# Replacements in a minibinder against adenylyl cyclase-associated protein 1

The target was adenylyl cyclase-associated protein 1 from Neoptera.

Target sequence: MDDLCLAPADPDATNRNALFAEINRGADITKGLKKVSSDMQTHKNPSMRISGPAPAVIGSSSGVSAPKPAVEKPPVFARDGKKWLIENQKNNTNLVVDGAEMNNVVYIFKCVNSTITVKNKINSIVMDSCKKSSIVFDSLVSSAEFINCQSVQMQVLGKVPTITIDKTDGCQMYLSKDSLNTEIVTSKSSELNVMVPKPDGDYSEYPIPEQFKTTIGPKGLNTIIIEASG

Starting binder sequence: SDDLTPAEEALARELVVMIDRFYQANKDNLTDGMAEGLAGVALERTRGYSEETRRNIMREVHLAMISQGDFKMLAFLQRVLRFFRRMLN

In silico complex, binder last:
């Protein structure tokens, strides 16, 4: 599996240089990329420079002070075509996605102390900025993604090809016997544990490594895990 | 939505168009290098915004492309977003 190869990909070597090399293969992406680059906007204070409106206290704009939406946004549980949106739920254990289709995506955003159940095989699930929340699902075509979460857990009942975990502290992953070939990709995350089912119905707990030692070698960096066994 | 300003929403739409055009031009030969390159462009275009705002812009990109993408585009987009989040400091 060359894409899953342990040989490290140098991000700088594969970042912009790889993209520019692919451009020369006759793909017409330079038009889009050049337009993005030539529309160059300074990034120092983009919201102040791009949309830098006067302060909201200017009389005509100060009606309800709506800029404080972080207080309480209304909960959302809605379907819009292929996407199911579950947002701003709090202390809700009755969130059930039923009747979803295989090309659908469930996007869960800013939920707290909530449990979501997905009853059908769908394309993917995204749990974004959730806390103390759980997802239970059957099978996925593509992936389960956890982004910017705290103290979340998942249980897959069928198959999931990939689990991606980014900027997440605390994720318990209960696998099924049919998902032991899943690929788990993590970055900027901690307190990640994989629960692998045993024949007796119990689980073996395996923490994902968090400590590494990097040394310099003839071909660049050599990185090993230095924690005791997981 | 997640309270993006009109300028931030416009940027998200520009990124959707860019990624879609790149995907359509290259869909028979997609590589991780291409996904990483697009993530780098997205990182440049969102430079100067807070980390939270950059994530919210890319969340809007993701949601928009769920509506219009096929399975292969969505898989490629997931790789782009994974690289973007790893590059975001």
């Amino acid at each position: 599996m060359d894409d899953l190869c342990l040989a490290p990909a140098d991000p700088d070597a594969t970042n912009r240089n790889a993209l520019f090399a692919e451009i020369n293969r006759g793909a017409d992406i330079t038009k889009g990329l050049k337009k993005v680059s030539s529309d160059m906007q300074t990034h120092k204070n983009p919201s102040m420079r791009i949309s830098g409106p006067a302060p909201a206290v200017i009389g005509s704009s100060s009606g309800v002070s709506a800029p404080k939406p972080a207080v309480e946004k209304p909960p959302v549980f809605a379907r819009d075509g292929k996407k199911w949106l579950i947002e701003n739920q709090k202390n809700n254990t009755n969130l059930v996605v039923d009747g979803a289709e295989m090309n659908n995506v469930v996007y869960i955003f800013k939920c707290v102390n909530s449990t979501i159940t997905v009853k059908n095989k769908i394309n993917s699930i995204v749990m974004d900025s959730c806390k103390k929340s759980s997802i239970v699902f059957d099978s996925l075509v593509s992936s389960a993604e956890f982004i910017n979460c705290q103290s979340v857990q998942m249980q897959v009942l069928g198959k999931v090809p990939t689990i991606t975990i980014d900027k997440t502290d605390g994720c318990q992953m209960y696998l099924s016997k049919d998902s032991l070939n899943t690929e788990i990709v993590t970055s900027k995350s901690s307190e990640l544990n994989v629960m692998v089912p045993k024949p007796d119905g119990d689980y073996s707990e395996y923490p994902i490594p968090e400590q590494f030692k990097t040394t310099i070698g003839p071909k660049g960096l050599n990185t090993i895990i230095i924690e005791a066994s997981g | 939505s997640d309270d993006l300003t009109p300028a931030e929403e416009a940027l998200a739409r520009e990124l959707v168009v860019m990624i879609d055009r790149f995907y359509q031009a290259n869909k028979d030969n997609l590589t991780d290098g291409m996904a990483e390159g697009l993530a780098g462009v997205a990182l440049e275009r969102t430079r100067g915004y807070s980390e939270e705002t950059r994530r919210n812009i890319m969340r809007e990109v993701h949601l928009a492309m769920i509506s219009q993408g096929d399975f292969k585009m969505l898989a490629f987009l997931q790789r782009v977003l994974r690289f973007f989040r790893r590059m975001l400091n």

All structures and binding effects described here came from computation, not measurement.

## Round 1: p.Asp3Glu, p.Met18Ala, p.Leu63Lys, p.Gln78Trp

Together, p.Asp3Glu, p.Met18Ala, p.Leu63Lys and p.Gln78Trp were predicted to weaken binding greatly. In the starting binder, loop residue Asp3 paired with target Lys73, while Met18 in helix 1 made no lasting contact. Leu63 in helix 3 rested on target Tyr107, and Gln78 in helix 4 hydrogen-bonded to target Ser142, Ser143 and Glu145. Bulky tryptophan may have suited that polar patch poorly, but the variant could not be placed reliably and no single cause was isolated. The starting design remained the current lead.

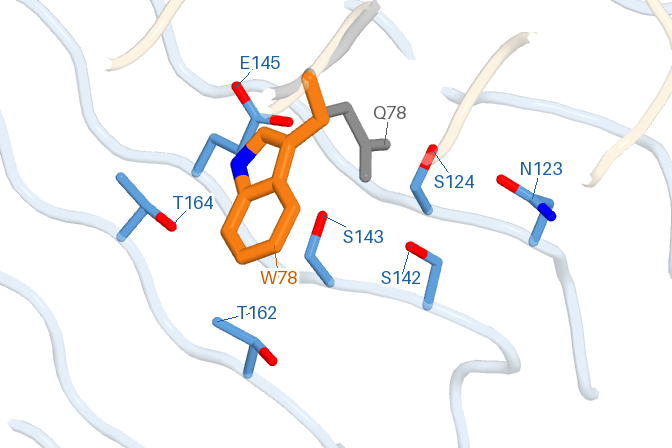
The p.Gln78Trp site, overlaid on the earlier pose, with the old side chain gray, the new one orange and target residues including Ser142, Ser143 and Glu145 blue. Here and below, any dashes link polar atoms that lie close in one sampled model; the text follows the consensus of the predictions, so the two can differ.

## Round 2: p.Glu14Gln

The replacement p.Glu14Gln was predicted to leave binding about the same. Neither glutamate nor its neutral amide engaged the target steadily from this helix 1 position, although the binder shifted. It was not kept.

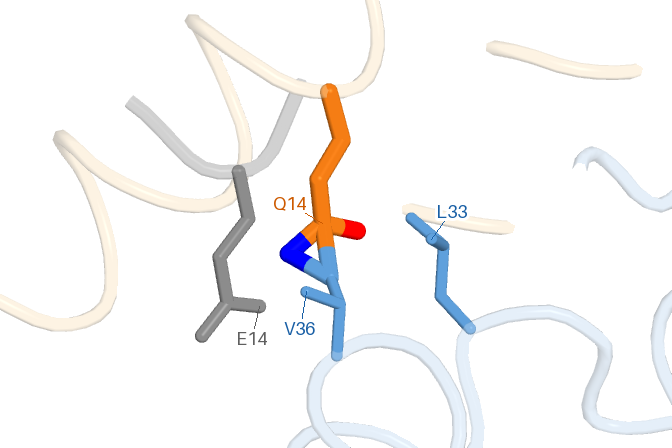
The p.Glu14Gln site with target Leu33 and Val36.

## Round 3: p.Ile66Val

In helix 3, p.Ile66Val was predicted to weaken binding sharply. Binder Ile66 had nestled against target Lys83 and Val105, whereas the valine variant had no dependable bound arrangement. Valine is just one carbon smaller, which suggested that this spot needed filling closely. Isoleucine stayed.

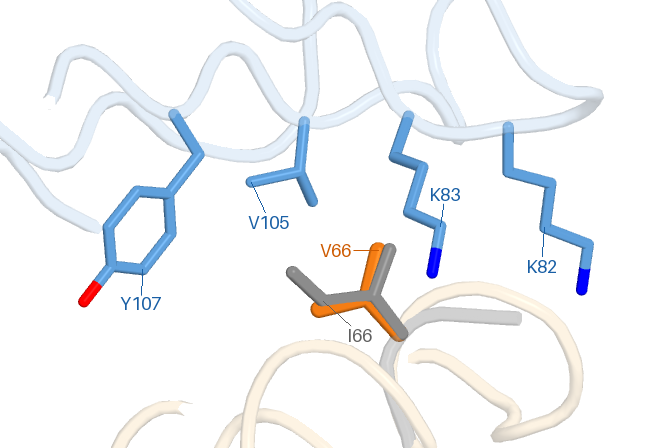
The p.Ile66Val variant overlaid on the earlier pose, with target Lys82, Lys83, Val105 and Tyr107.

## Round 4: p.Ser67Asp

In helix 3, p.Ser67Asp was predicted to strengthen binding. Serine had hydrogen-bonded to target Lys83; aspartate formed a salt bridge with it and added backbone-mediated hydrogen bonds with target Lys82. As the binder shifted, its Phe71 reached target Val141, while hydrogen bonds from its Leu63 backbone to target Lys83 and its Gln78 to target Ser143 disappeared. An acid beside these lysines apparently outweighed both those losses and repulsion from nearby target Asp80. This variant became the current lead.

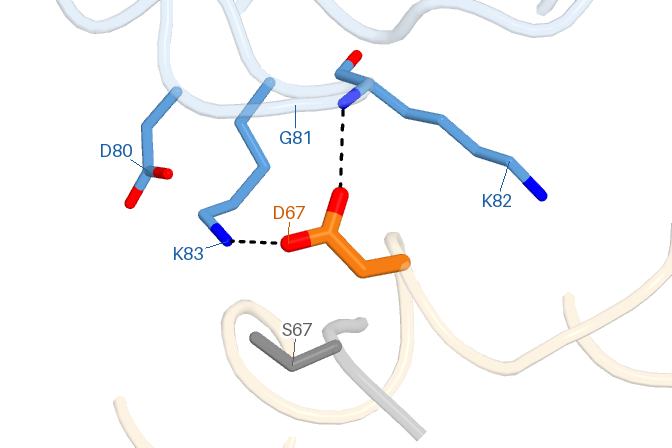
The p.Ser67Asp site with target Asp80, Gly81, Lys82 and Lys83.

## Round 5: p.Glu44Lys, p.Arg59Pro, p.Gly69Lys, p.Met87Tyr

Combining p.Glu44Lys, p.Arg59Pro, p.Gly69Lys and p.Met87Tyr was predicted to weaken binding severely. Binder Arg59 had lain across target Tyr107 and Phe109, and binder Gly69 had grazed target Lys82; the other positions lacked steady contacts. No reliable complex emerged. Proline may have distorted helix 3, or the lysine at loop position 69 may have repelled target Lys82. The set was discarded.

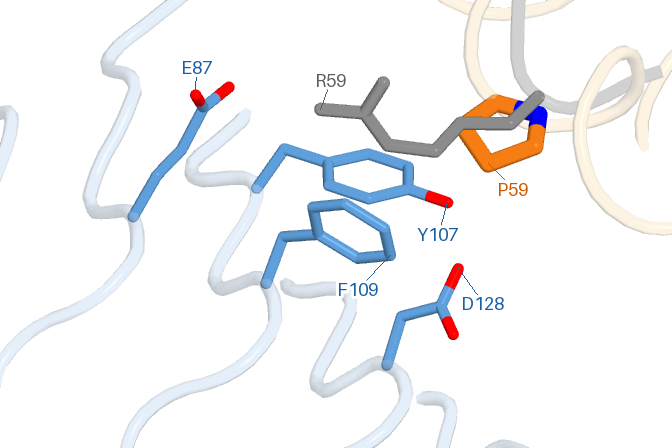
The p.Arg59Pro site overlaid on the earlier pose, with target Glu87, Tyr107 and Phe109.

## Round 6: p.Glu14Gln

Repeated on the Asp67 binder, p.Glu14Gln again left predicted binding essentially unchanged. Binder position 14 still had no steady partner. A shift let the backbone of binder Arg85 hydrogen-bond to target Lys188, without evident benefit, and the current lead stood.

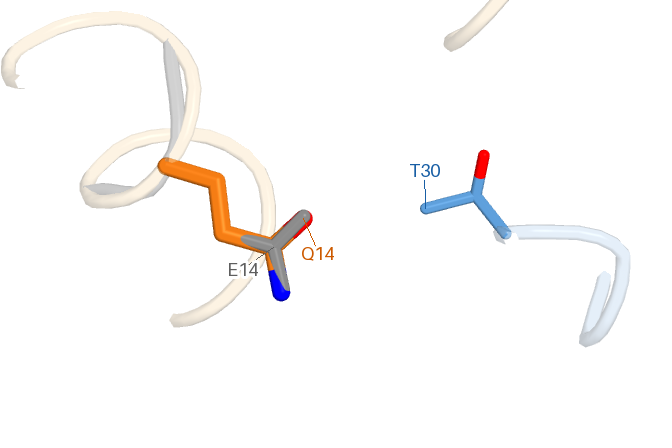
The p.Glu14Gln site with target Thr30, the old binder overlaid on the new pose.

## Round 7: p.Ala7Glu

Predicted binding was about the same with p.Ala7Glu. Neither side chain at this helix 1 position held on to the target. The shifted binder gained contacts elsewhere, including a salt bridge from its Arg55 to target Asp166, but these brought no clear advantage, and the replacement was set aside.

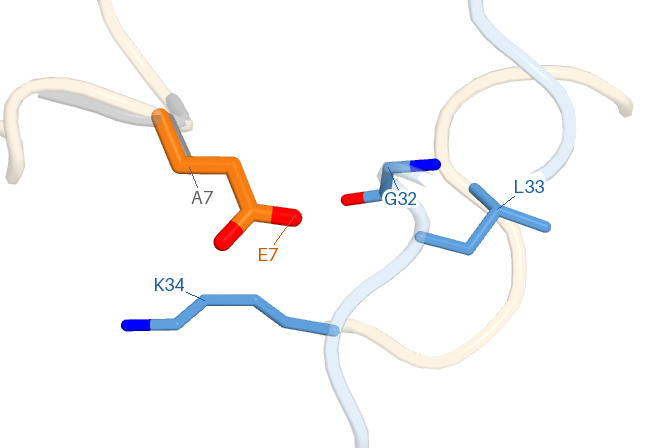
The p.Ala7Glu site with target Gly32, Leu33 and Lys34, the old binder overlaid on the new pose.

## Round 8: p.Ile66Leu

The replacement p.Ile66Leu was predicted to weaken binding greatly. Isoleucine had touched target Lys82, Lys83 and Val105; leucine met target Lys83, Val105 and Tyr107, with the binder docked differently. Leucine matches isoleucine in size but branches farther from the backbone. Taken with the valine result, this implied that both size and shape mattered, and binder Ile66 was retained.

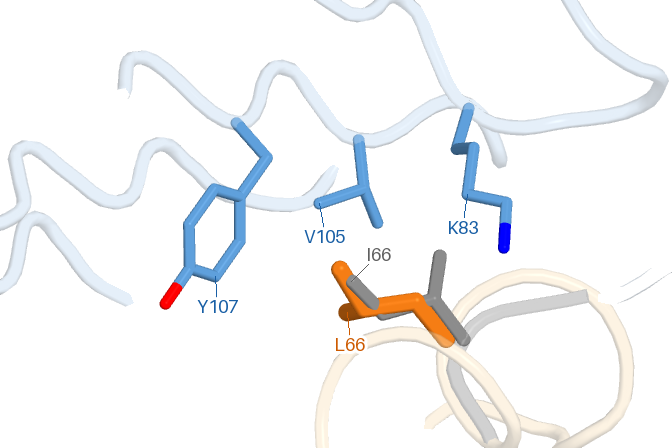
The p.Ile66Leu site with target Lys83, Val105 and Tyr107, the old binder overlaid on the new pose.

## Round 9: p.Tyr49Lys, p.Met73Ala, p.Arg85Tyr, p.Met87Arg

Jointly, p.Tyr49Lys, p.Met73Ala, p.Arg85Tyr and p.Met87Arg were predicted to make little difference to binding. In helix 4, binder Tyr85 stayed against target Ile147 but lacked arginine's salt bridges to target Glu145 and Asp166. Binder Arg87 only brushed target Lys188, and positions 49 and 73 remained unengaged. Binder Asp67 also lost its hydrogen bonds with target Lys82. New salt bridges from binder Glu52 and Arg55 to target Lys110 and Asp166, respectively, may have compensated. The current lead was unchanged.

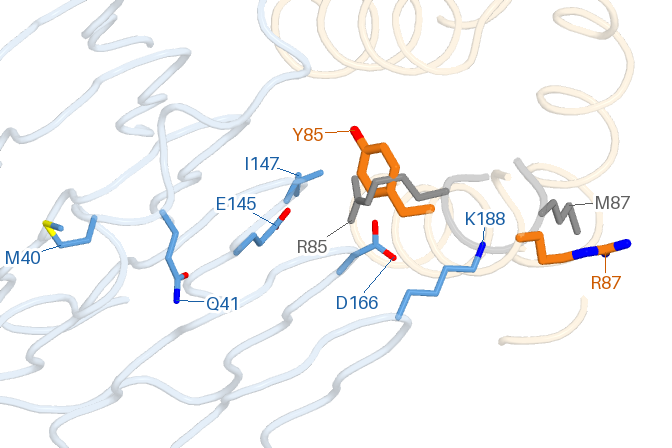
The p.Arg85Tyr and p.Met87Arg sites with target Glu145, Ile147, Asp166 and Lys188.

## Round 10: p.Arg59Lys, p.Ile66Ala, p.Asp67Asn, p.Gly69Phe

With p.Arg59Lys, p.Ile66Ala, p.Asp67Asn and p.Gly69Phe, binding was predicted to weaken drastically. These changes in and just beyond helix 3 altered the side chain lying on target Tyr107, shortened the one against target Val105, neutralized the partner of target Lys83 and added bulk near target Lys82. No trustworthy pose resulted. Earlier rounds made binder Ala66 a plausible cause, though any could have contributed, and none was kept.

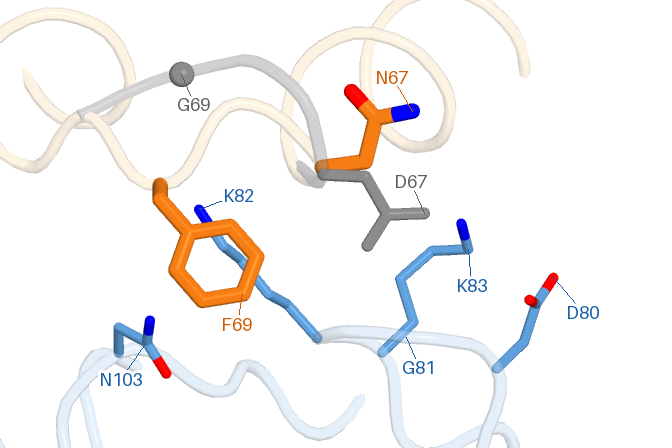
The p.Asp67Asn and p.Gly69Phe sites overlaid on the earlier pose, with target Lys82, Lys83 and Asn103.

## Round 11: p.Ala7Glu, p.His62Arg, p.Gln68Tyr, p.Asp70Asn

Together, p.Ala7Glu, p.His62Arg, p.Gln68Tyr and p.Asp70Asn were predicted to strengthen binding. In helix 3, binder His62 had leaned on target Tyr107. The longer, positively charged arginine preserved that contact, reached target Val126 and formed a salt bridge with target Glu145. Elsewhere, binder Gln78 lost its hydrogen bond to target Ser142. The other replaced positions had no steady contacts before or after, making binder Arg62 the likeliest contributor, although it was never tested alone. The whole set entered the current lead.

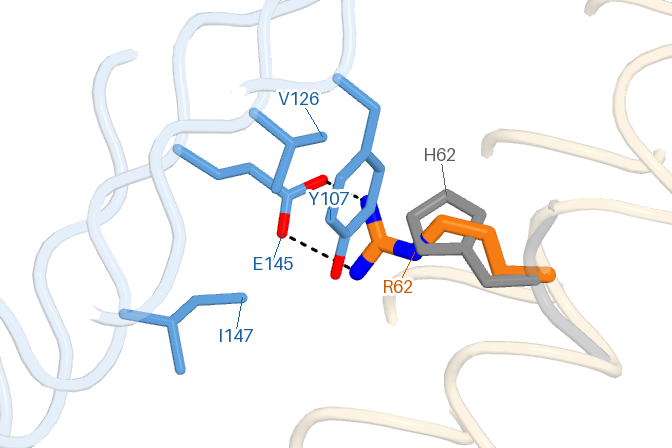
The p.His62Arg site with target Tyr107, Val126 and Glu145, the old binder overlaid on the new pose.

## Round 12: p.Glu44Leu, p.Arg45Glu, p.Arg47Asn, p.Leu63Asp

The combination of p.Glu44Leu, p.Arg45Glu, p.Arg47Asn and p.Leu63Asp was predicted to weaken binding severely. Of these binder residues, only Leu63 had made steady contact, against target Lys83 and Tyr107. The variant could not be positioned with confidence and was dropped. Burying a charge against the aromatic ring may have been costly, as with lysine in round 1, but both replacements came with others.

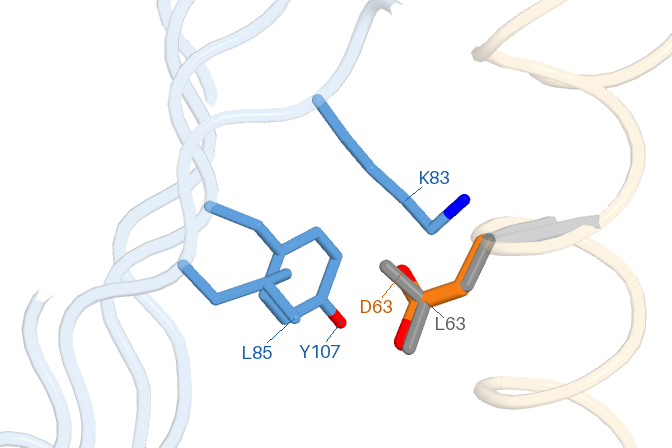
The p.Leu63Asp site overlaid on the earlier pose, with target Lys83, Leu85 and Tyr107.

## Round 13: p.Gly40Ile, p.Ile66Tyr, p.Arg85Val, p.Asn89Trp

Introducing p.Gly40Ile, p.Ile66Tyr, p.Arg85Val and p.Asn89Trp was predicted to weaken binding. Binder Ile40 in helix 2 newly met target Phe20, and the terminal Trp89 engaged target Lys167 and Lys188, which asparagine had only skimmed. However, binder Tyr66 traded target Lys82 for Tyr107, binder Asp67 lost its hydrogen bonds with that lysine, and binder Val85 could not keep the salt bridge to target Asp166. The losses apparently outweighed the gains, and the current lead stood.

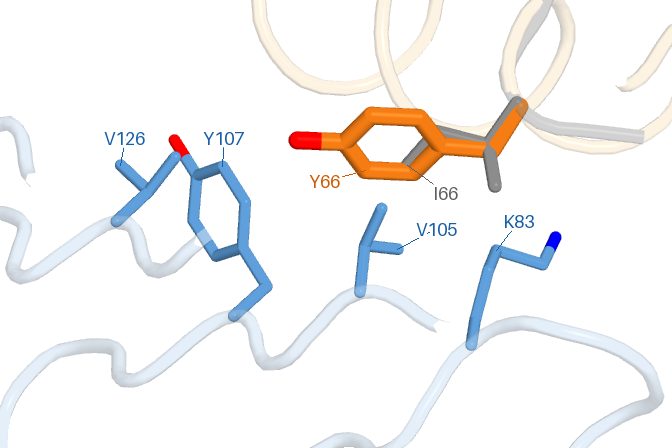
The p.Ile66Tyr site with target Lys83, Val105 and Tyr107, the old binder overlaid on the new pose.

## Round 14: p.Arg45Leu, p.Arg47Ile, p.Gly48Lys, p.Met87Ile

With p.Arg45Leu, p.Arg47Ile, p.Gly48Lys and p.Met87Ile, binding was predicted to weaken. None of the original residues had touched the target consistently. Afterward, binder Leu45 in helix 2 met target Arg16, and binder Asp2 reached target Lys73 and Phe109. These added contacts did not explain the decline, and the set was not adopted.

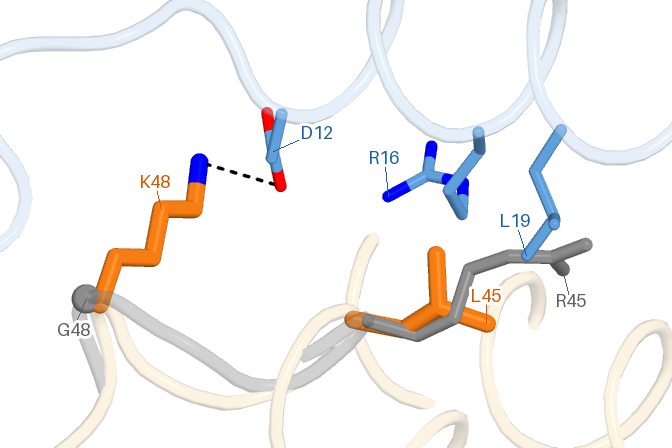
The p.Arg45Leu and p.Gly48Lys sites with target Asp12, Arg16 and Leu19, the old binder overlaid on the new pose.

## Round 15: p.Glu14Arg, p.Glu51Ala, p.Arg59Lys, p.Arg62Lys

Combining p.Glu14Arg, p.Glu51Ala, p.Arg59Lys and p.Arg62Lys was predicted to weaken binding greatly. Binder Glu14 had no steady partner, but binder Glu51 had paired with target Lys167, and both arginines had lain against target Tyr107. No reliable pose was found. Lysine keeps arginine's charge without its flat guanidinium group, so poorer packing, the missing acid or both may have been responsible. The variant was rejected.

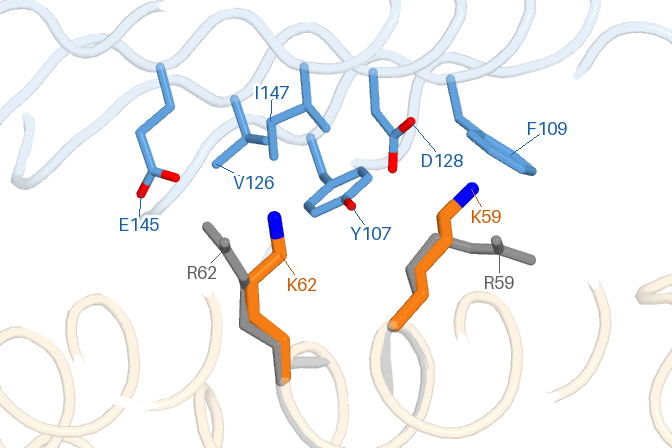
The p.Arg62Lys and p.Arg59Lys sites overlaid on the earlier pose, with target Tyr107, Phe109, Val126 and Glu145.

## The resulting design

The best design came from round 11 and was predicted to bind far more strongly than the start, with a confidently modelled interface. It carried p.Ala7Glu, p.His62Arg, p.Ser67Asp, p.Gln68Tyr and p.Asp70Asn.

Final binder sequence: SDDLTPEEEALARELVVMIDRFYQANKDNLTDGMAEGLAGVALERTRGYSEETRRNIMREVRLAMIDYGNFKMLAFLQRVLRFFRRMLN

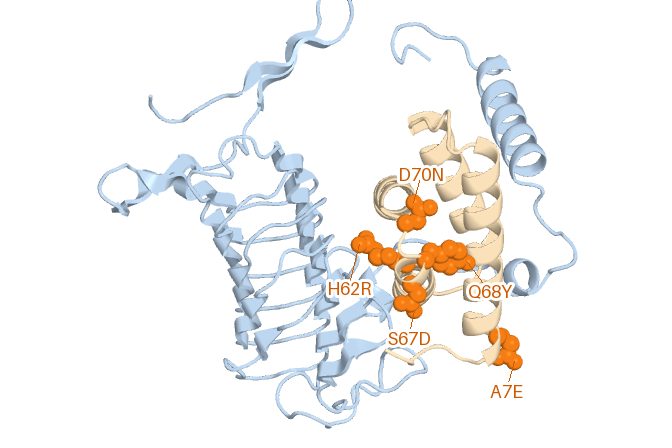
The final complex, with the target pale blue, the binder pale orange and side chains that differ from the start as orange spheres.

## What the predictions favored

Binder helices 3 and 4 carried most of the interface. Single replacements gave the clearest preferences: isoleucine at binder position 66, fitted against target Lys82, Lys83 and Val105, and aspartate at 67, beside the same lysines. Grouped replacements suggested, less firmly, arginine at 62 to span target Tyr107, Val126 and Glu145, arginine at 59 over target Tyr107 and Phe109, and nonpolar leucine at 63.

In helix 4, the model placed aromatic Phe71 against target Met102, Asn103 and Val141, polar Gln78 at target Glu145, Arg82 on target Thr164 and Arg85 at target Ile147 and Asp166. Elsewhere, binder Asp3 and Glu51 paired with target Lys73 and Lys167, respectively. None of these was varied alone, and tyrosine at 85 was tolerated within one combination.

The predictions disfavored shrinking or reshaping binder Ile66, even conservatively. They also disfavored combinations that put a charge at 63, proline at 59 or lysine in place of Arg59 and Arg62. Overall, they favored preserving the close packing of helix 3 while adding charges that complemented neighboring target residues.